Antibody Fv variants against a PemK/MazF family toxin

The target was a type II toxin-antitoxin system PemK/MazF family toxin.

Target sequence: MTTEPGQVYLVDLGLAAKIRPMVVVSRKDANAPRALAVCAPMTTASRGSRYEIPVGRPGFLREQSFVNLQGLQSIQYHELKRMIGRLPDKEMQEVRRGLEWVFGLAGAKA

Starting Fv: VH: QVQLVQSGAEVKKPGASVKVSCKASGYTFTDSYMHWVRQAPGQGLEWMGYINPEAGRTKYNEKFKGKATMTSDTSASTAYMELSSLRSDDTAVYYCAREEEPYLNAFDYWGQGTTVTVSS VL: DIVMTQSPSTLSASVGDRVTITCKASQSVDTYLAWYQQKPGKAPKLLISDATSLASGVPSRFSGSGSGTEFTLTISSLQPDDFATYFCQQSKSEPDTFGQGTKLEIK

Modelled complex:
């Protein structure tokens, strides 16, 4: 299995865990050393923070949604239950900019 | 074991109101959308709208705006639908139905239905 | 509103038959289509989500196919428990709409 950034999967983390849509943010790599993807959950309940990236209402979702970068986590491939869609490139650019901010990667040093 | 249990049958006169309840158990109530679907006697299924309990937001089929009001009580894991200004053509079975995941658009669990009869 | 048209409206069949029910959308609904089974006096039961995904606990004799505007529910070998009314539902565009139903009767 090879995931691509922008793919949105339903993720099941186990018995009591909520099944929720998560967007893959890690790079595509056919030779990845582990069966893991780095994902961020999607939510309809924004707190108005810079961690929550608006992505509009994708066709596979009922409401205006956000990618919550504060919920970033590593997901095992077997926990990716079903792909339900993909975020457009423009929204993924904003997600990547948000991740740069989250990790403090914005700005160059000499 | 997800379960949706609706309030009992109602007989009403035209002009009255009715409030149907749908108590959810077996899952975290705010994790899913709750839809309402009606079925008139001998007829098919008609989508009325939903409530997103996490956000408190509702969406209505335009046909039912002004007729139906959907609310929820998250502390009681219960969704409600109130029908106002009842007419005889509001006679139907009203179902609550859980959308399996708030982003999946399929109704995996349904309440047993509440029959509302409106007669003079 | 997207109109969902099922055919046939009524279908008579015998135990063991292969049965197909079709559902046509007035415009593309991609794969946002579900199938439900309803018996008299009972709530509908989910059979298929996302056009082809079999719901938990549903026998493997049920299958769904199609995308866009045309969809098919197939029962590969009809059992006595399968006599019911079947509905398709699109959820691509609000309002969600159901087909008018297909009543599957014993021959």
């Amino acid at each position: 299995m090879t995931t691509e950034p922008g793919q949105v999967y339903l993720v099941d983390l186990g018995l009591a865990a909520k099944i929720r849509p998560m967007v893959v943010v890690s790079r595509k790599d056919a030779n990845a050393p582990r069966a893991l993807a780095v994902c961020a959950p999607m939510t309809t309940a924004s707190r108005g923070s810079r961690y929550e990236i608006p992505v509009g209402r994708p066709g596979f979702l009922r409401e205006q949604s956000f990618v919550n970068l504060q919920g970033l986590q590593s997901i095992q491939y077997h926990e990716l239950k079903r792909m339900i869609g993909r975020l457009p490139d423009k929204e993924m650019q904003e997600v990547r900019r948000g991740l740069e901010w989250v990790f403090g990667l914005a700005g160059a040093k000499a | 074991q997800v379960q949706l249990v609706q309030s009992g049958a109602e007989v009403k006169k035209p002009g009255a109101s009715v409030k149907v309840s749908c108590k959810a158990s077996g899952y975290t109530f705010t994790d899913s959308y709750m839809h309402w679907v009606r079925q008139a006697p001998g007829q098919g299924l008609e989508w009325m709208g939903y409530i997103n309990p996490e956000a408190g937001r509702t969406k209505y089929n335009e046909k039912f705006k002004g007729k139906a009001t959907m609310t929820s009580d998250t502390s009681a894991s219960t969704a409600y639908m109130e029908l106002s200004s009842l007419r005889s053509d509001d006679t139907a079975v009203y179902y609550c139905a859980r959308e399996e995941e708030p982003y999946l658009n399929a109704f995996d669990y349904w309440g047993q239905g509440t029959t509302v009869t409106v007669s003079s | 509103d997207i109109v969902m048209t099922q055919s046939p409206s009524t279908l008579s069949a015998s135990v063991g038959d292969r049965v197909t029910i079709t559902c046509k959308a007035s415009q593309s609904v991609d794969t946002y289509l579900a199938w439900y089974q309803q018996k008299p006096g009972k709530a509908p039961k989910l059979l298929i989500s996302d056009a082809t995904s079999l719901a938990s606990g549903v026998p493997s004799r049920f299958s769904g196919s199609g995308s866009g505007t045309e969809f098919t529910l197939t029962i590969s070998s009809l059992q006595p428990d399968d006599f019911a009314t079947y509905f398709c539902q699109q959820s691509k565009s609000e309002p969600d709409t159901f087909g008018q139903g297909t009543k599957l009767e014993i021959k």

Every structure and binding verdict here came from prediction, not measurement.

1. Predicted binding after heavy N52D + light D50S (each chain numbered sequentially) was far weaker. Heavy Asn52 had hydrogen-bonded to target Thr44 and Glu63, and light Asp50 had formed a salt bridge with target Arg82. The variant could not be placed reliably on the target. An aspartate beside Glu63 may have been repelled, but the substitutions were not tested separately. The starting Fv remained the parent sequence.

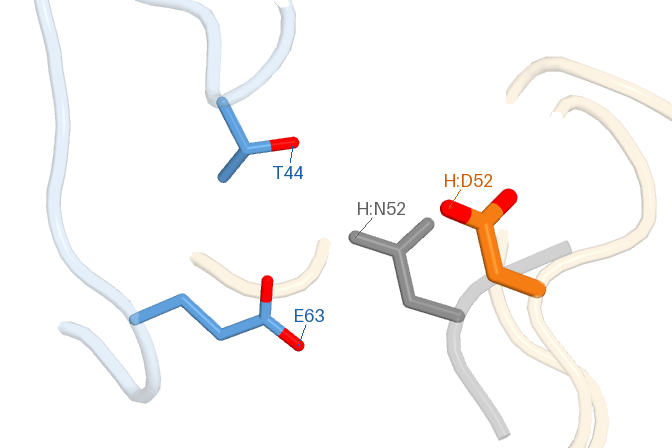
Heavy N52D is shown with the old side chain in gray, the new one in orange, and target Thr44 and Glu63 in blue. In every panel, a dashed line is a polar contact in that particular model; the text counts only contacts that most of the models share.

2. For heavy E101D, the computed verdict was neutral. Glu101 in CDR-H3 had only grazed target Ile19 and Arg20, and the shorter aspartate made no lasting contact. Some CDR-H2 contacts also disappeared, at no evident cost. The substitution was not kept.

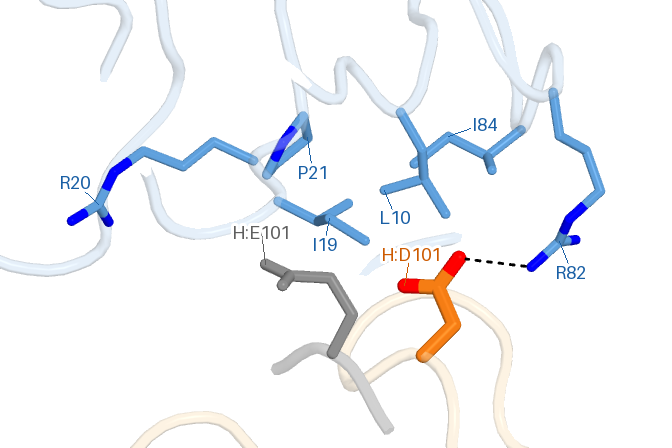
Heavy E101D is shown near target Ile19, Arg20 and Pro21.

3. The light S91Y variant was predicted to bind more tightly than the parent sequence, and replaced it. Both serine and tyrosine at this CDR-L3 position merely brushed target Arg62. However, heavy Leu104 gained a main-chain hydrogen bond to the backbone of target Phe60, so the larger ring may have helped indirectly by positioning CDR-H3.

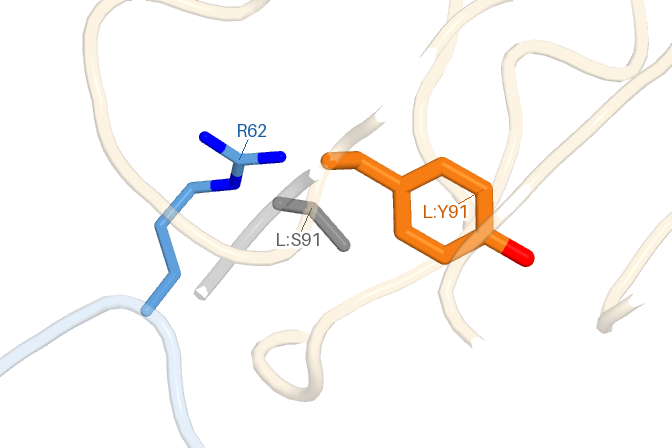
Light S91Y is shown beside target Arg62.

4. After heavy R57L + Y103W, the modelled interface was plausibly far less stable, and both substitutions were dropped. Heavy Arg57 had formed a salt bridge with target Glu63 and a hydrogen bond to the Thr44 backbone, while heavy Tyr103 had rested against target Leu10. No dependable complex emerged. A leucine side chain can make neither polar interaction, although the bulkier tryptophan could also have been responsible.

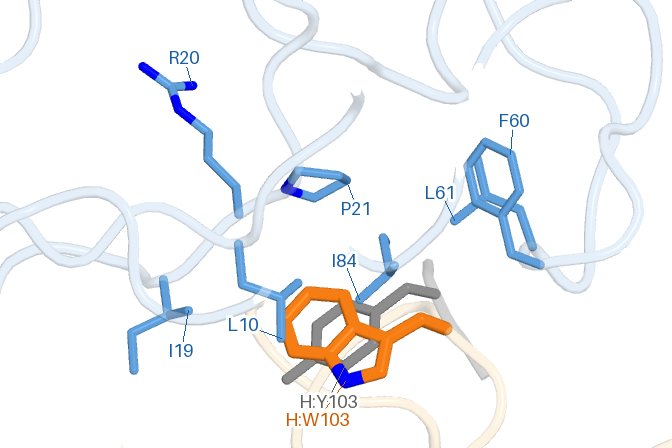
Heavy Y103W is shown among target Leu10, Pro21, Phe60 and Ile84.

5. With heavy Y103L in place, the binder appeared in the prediction to match the parent sequence, which was retained. Leucine preserved the contact with target Leu10 and added Ile84, while light Asp50 lost its salt bridge to target Arg82. This nonpolar patch apparently did not require an aromatic ring.

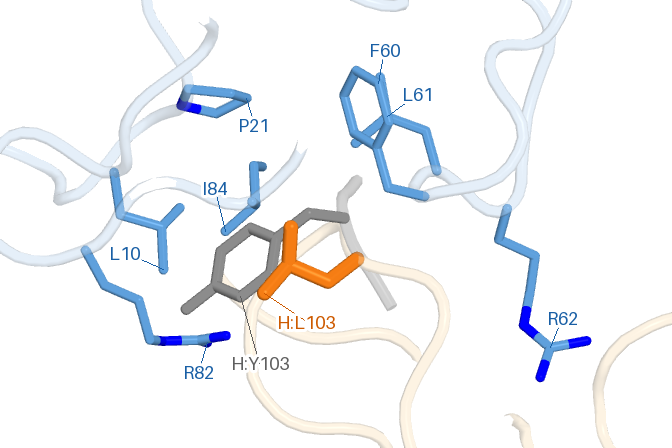
Heavy Y103L is shown with target Leu10, Arg82 and Ile84.

6. Heavy D31W was computed to bind about as strongly as the parent sequence and was not adopted. Asp31 in CDR-H1 had held target Lys18 through a salt bridge and a backbone hydrogen bond. Tryptophan instead lay against target Ala17 and Lys18, so added packing may have offset the lost polar bonds.

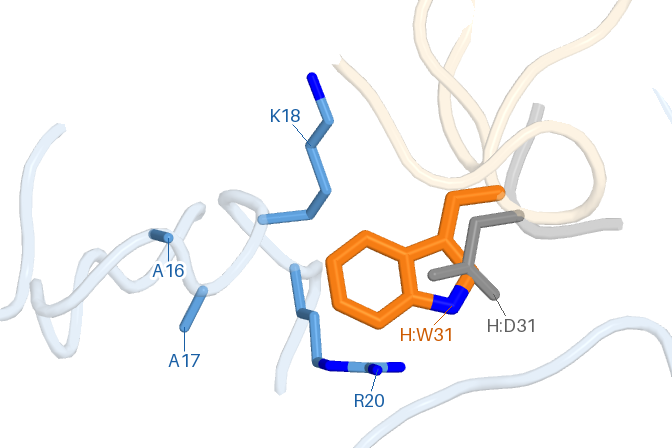
Heavy D31W is shown beside target Ala17 and Lys18.

7. Predicted binding after heavy L104E was far weaker. Leu104 had nestled against target Phe60, Leu61 and Arg62, with a backbone hydrogen bond to Phe60. The glutamate variant had no reliable binding geometry, probably because burying a charge against this partly hydrophobic stretch is costly. Leucine stayed.

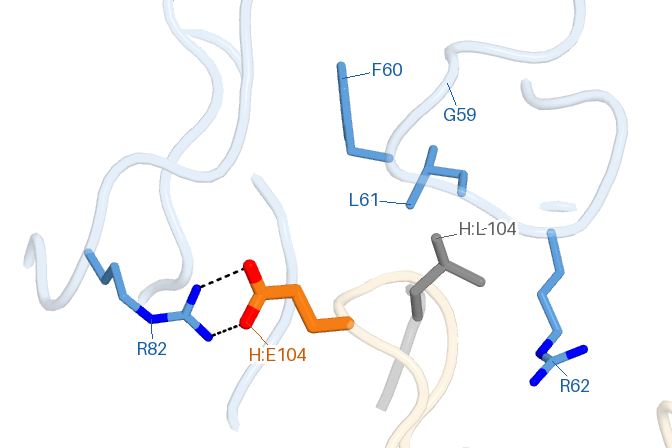
Heavy L104E is shown against target Phe60, Leu61 and Arg62.

8. For heavy P102I, the computed verdict was strongly favorable, and this variant became the parent sequence. Pro102 had only skimmed the target. Isoleucine packed against target Pro21, Met42, Thr43 and Thr44, and its backbone hydrogen-bonded to that of Arg62. Heavy Glu101 also settled against target Ile19, while heavy Tyr33 lost its hydrogen bond to target Glu63. The branched side chain probably filled unused space, and removing proline may have freed the backbone.

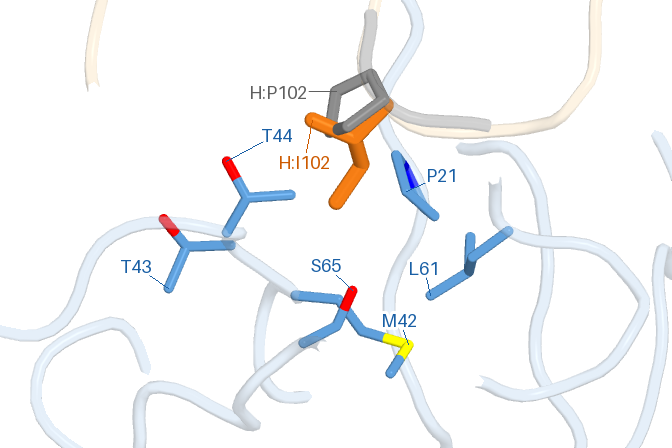
Heavy P102I is shown with target Pro21, Met42, Thr43 and Thr44.

9. The heavy E54R variant was predicted to bind less tightly than the parent sequence and was set aside. Both residues at this CDR-H2 position touched target Ala45, but arginine brought a positive charge close to target Lys18. Repulsion was a likely cause, although heavy His35 and Glu99 also lost packing against target Arg62.

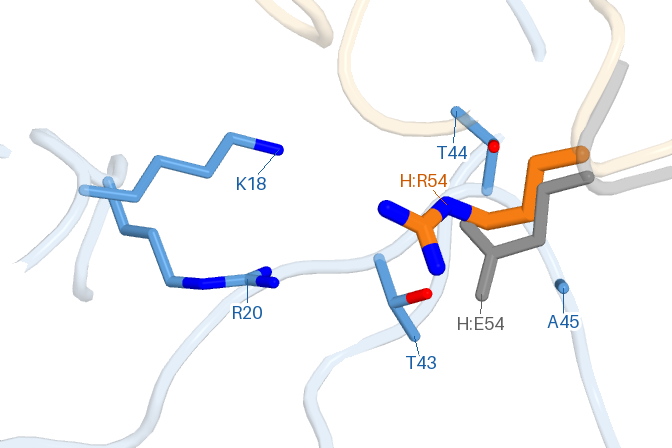
Heavy E54R is shown near target Lys18 and Ala45.

10. After heavy E54I + E101W, the modelled interface was plausibly less stable, so neither was kept. Heavy Ile54 still touched target Ala45. Heavy Trp101 exchanged contact with target Arg20 for Lys18 and hydrogen-bonded to the Ile19 backbone. Packing around target Arg62 and Glu63 diminished, which may have outweighed these additions, but neither substitution could be blamed alone.

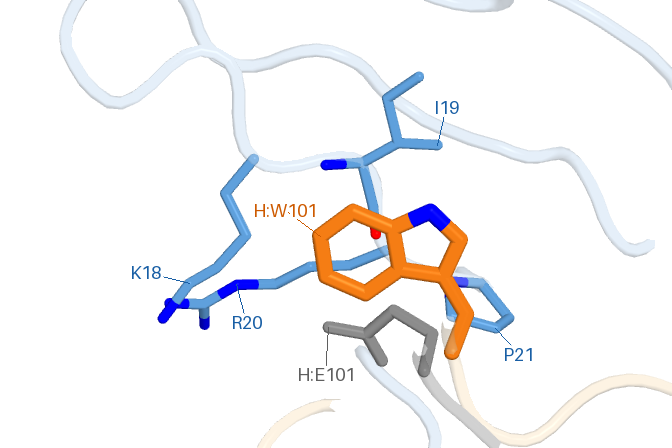
Heavy E101W is shown alongside target Lys18, Ile19 and Arg20.

11. With heavy I102G in place, the binder was expected to underperform the parent sequence. Glycine gave up isoleucine's packing, leaving only faint contact with target Pro21 and Leu61. Since glycine also lacks proline's ring, this suggested that isoleucine's side chain mattered beyond any backbone freedom. Isoleucine was retained.

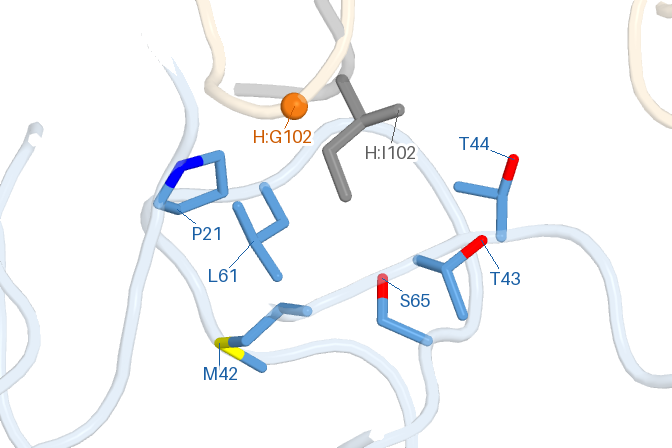
Heavy I102G is shown with target Pro21, Met42, Thr44 and Leu61.

12. Heavy Y33T was computed to bind more weakly than the parent sequence and was discarded. Tyr33 in CDR-H1 had lain across target Arg62 and Glu63, whereas threonine scarcely reached Glu63. It was probably too short to cover this loop, and a new contact between heavy Ile102 and target Leu61 did not compensate.

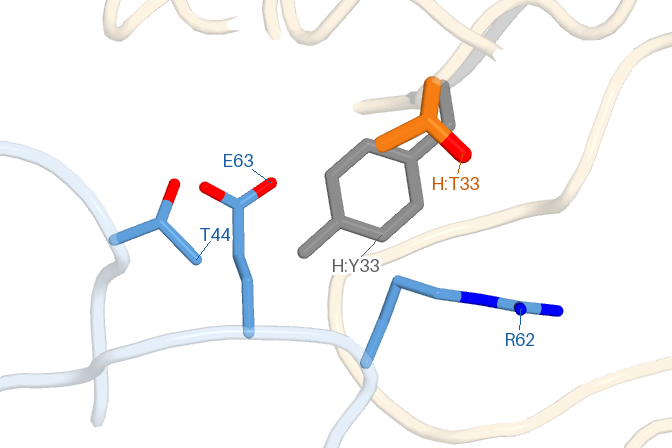
Heavy Y33T is shown beside target Arg62 and Glu63.

13. Predicted binding after heavy A55T + E101G was stronger, and both entered the parent sequence. Heavy Thr55 reached target Ala45, which alanine had not steadily touched, while Gly101 gave up contact with target Ile19 and Arg20. Heavy Tyr33 regained its hydrogen bond to target Glu63 as heavy Tyr50 let go of that residue, and heavy Ile102 lost contact with target Met42. New packing, a more flexible CDR-H3, or both could have explained the gain.

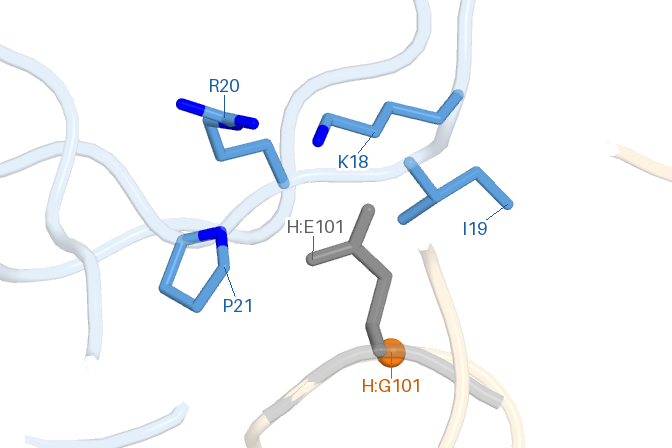
Heavy E101G is shown near target Ile19 and Arg20.

14. For light D50Q, the computed verdict was neutral, and aspartate stayed. Glutamine at this CDR-L2 position replaced the salt bridge to target Arg82 with simple packing, suggesting that the charge pair was dispensable.

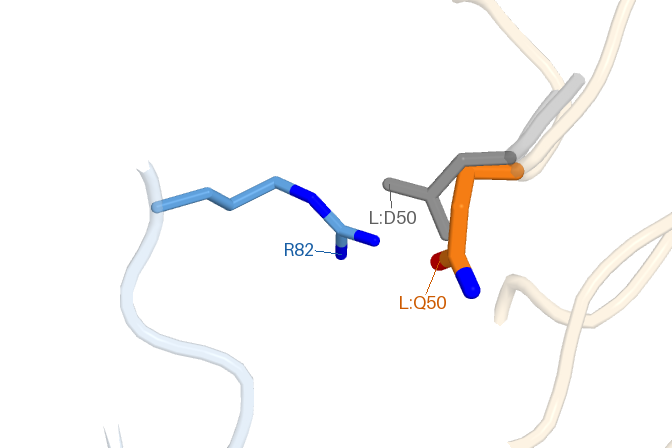
Light D50Q is shown beside target Arg82.

15. The heavy T55W variant was predicted to bind less tightly than the parent sequence, so threonine remained. Both side chains touched target Ala45, and the contacts did not explain the decline. The indole may have been too bulky for this part of CDR-H2.

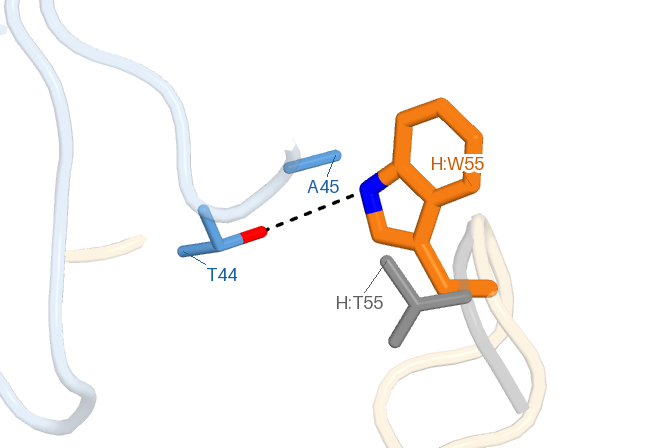
Heavy T55W is shown with target Thr44 and Ala45.

16. After heavy Y50E, the modelled interface was plausibly far less stable, and tyrosine was kept. Its ring had leaned on target Arg62, whereas glutamate formed a salt bridge there. Heavy Glu99, light Glu94 and light Asp96 already paired with that arginine, so another acid may have crowded the site with negative charge while sacrificing packing. Nearby contacts also rearranged, bringing heavy Lys59 close to the like-charged target Arg57.

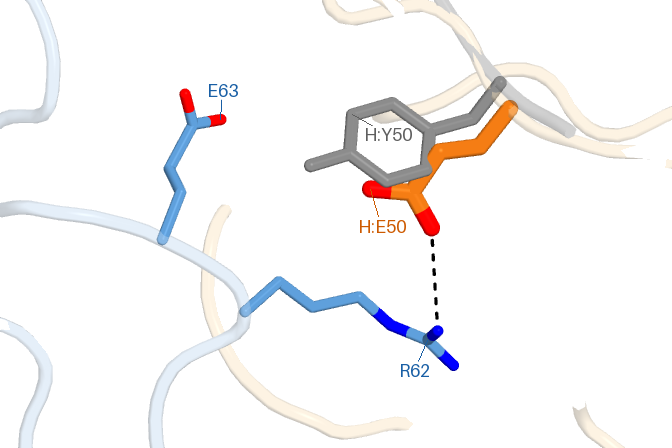
Heavy Y50E is shown beside target Arg62 and Glu63.

17. With heavy Y103F in place, the binder was expected to match the parent sequence, which stood unchanged. Phenylalanine maintained the contacts with target Leu10, Pro21 and Ile84 and added Ile19. The tyrosine hydroxyl therefore seemed to contribute little.

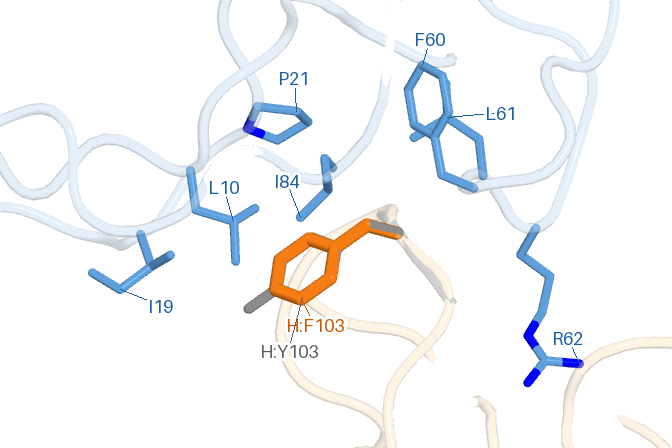
Heavy Y103F is shown among target Leu10, Ile19, Pro21 and Ile84.

The best design overall was variant 13, carrying heavy A55T + E101G + P102I and light S91Y. It was predicted to bind far better than the starting Fv, with a confidently modelled interface.

Final Fv: VH: QVQLVQSGAEVKKPGASVKVSCKASGYTFTDSYMHWVRQAPGQGLEWMGYINPETGRTKYNEKFKGKATMTSDTSASTAYMELSSLRSDDTAVYYCAREEGIYLNAFDYWGQGTTVTVSS VL: DIVMTQSPSTLSASVGDRVTITCKASQSVDTYLAWYQQKPGKAPKLLISDATSLASGVPSRFSGSGSGTEFTLTISSLQPDDFATYFCQQYKSEPDTFGQGTKLEIK

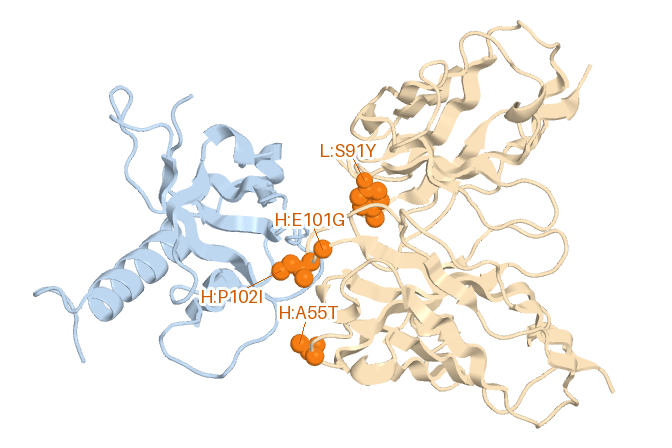
The final complex is shown with the target in pale blue, the binder in pale orange, and side chains that differ from the start as orange spheres.

The predictions favored a binder that surrounded the target loop from Phe60 to Glu63. Target Arg62 was met by acids at heavy 99, light 94 and light 96, and by aromatic rings at heavy 33 and 50. Target Glu63 was paired with heavy Asn52 and Arg57, although neither was tested alone. In CDR-H3, hydrophobic side chains were preferred: isoleucine at 102 against target Pro21, Thr43 and Thr44, leucine at 104 against target Phe60 and Leu61, and tyrosine, phenylalanine or leucine at 103 against target Leu10 and Ile84. Tyrosine was also favored at light 91, as was the combination of heavy Thr55 and Gly101, while the salt bridges from heavy 31 and light 50 were replaceable.

The predictions argued against glutamate at heavy 50 or 104, arginine at heavy 54, a bulky ring at heavy 55, and small side chains at heavy 33 or 102. Around target Arg62, they favored preserving close packing over adding another charge pair.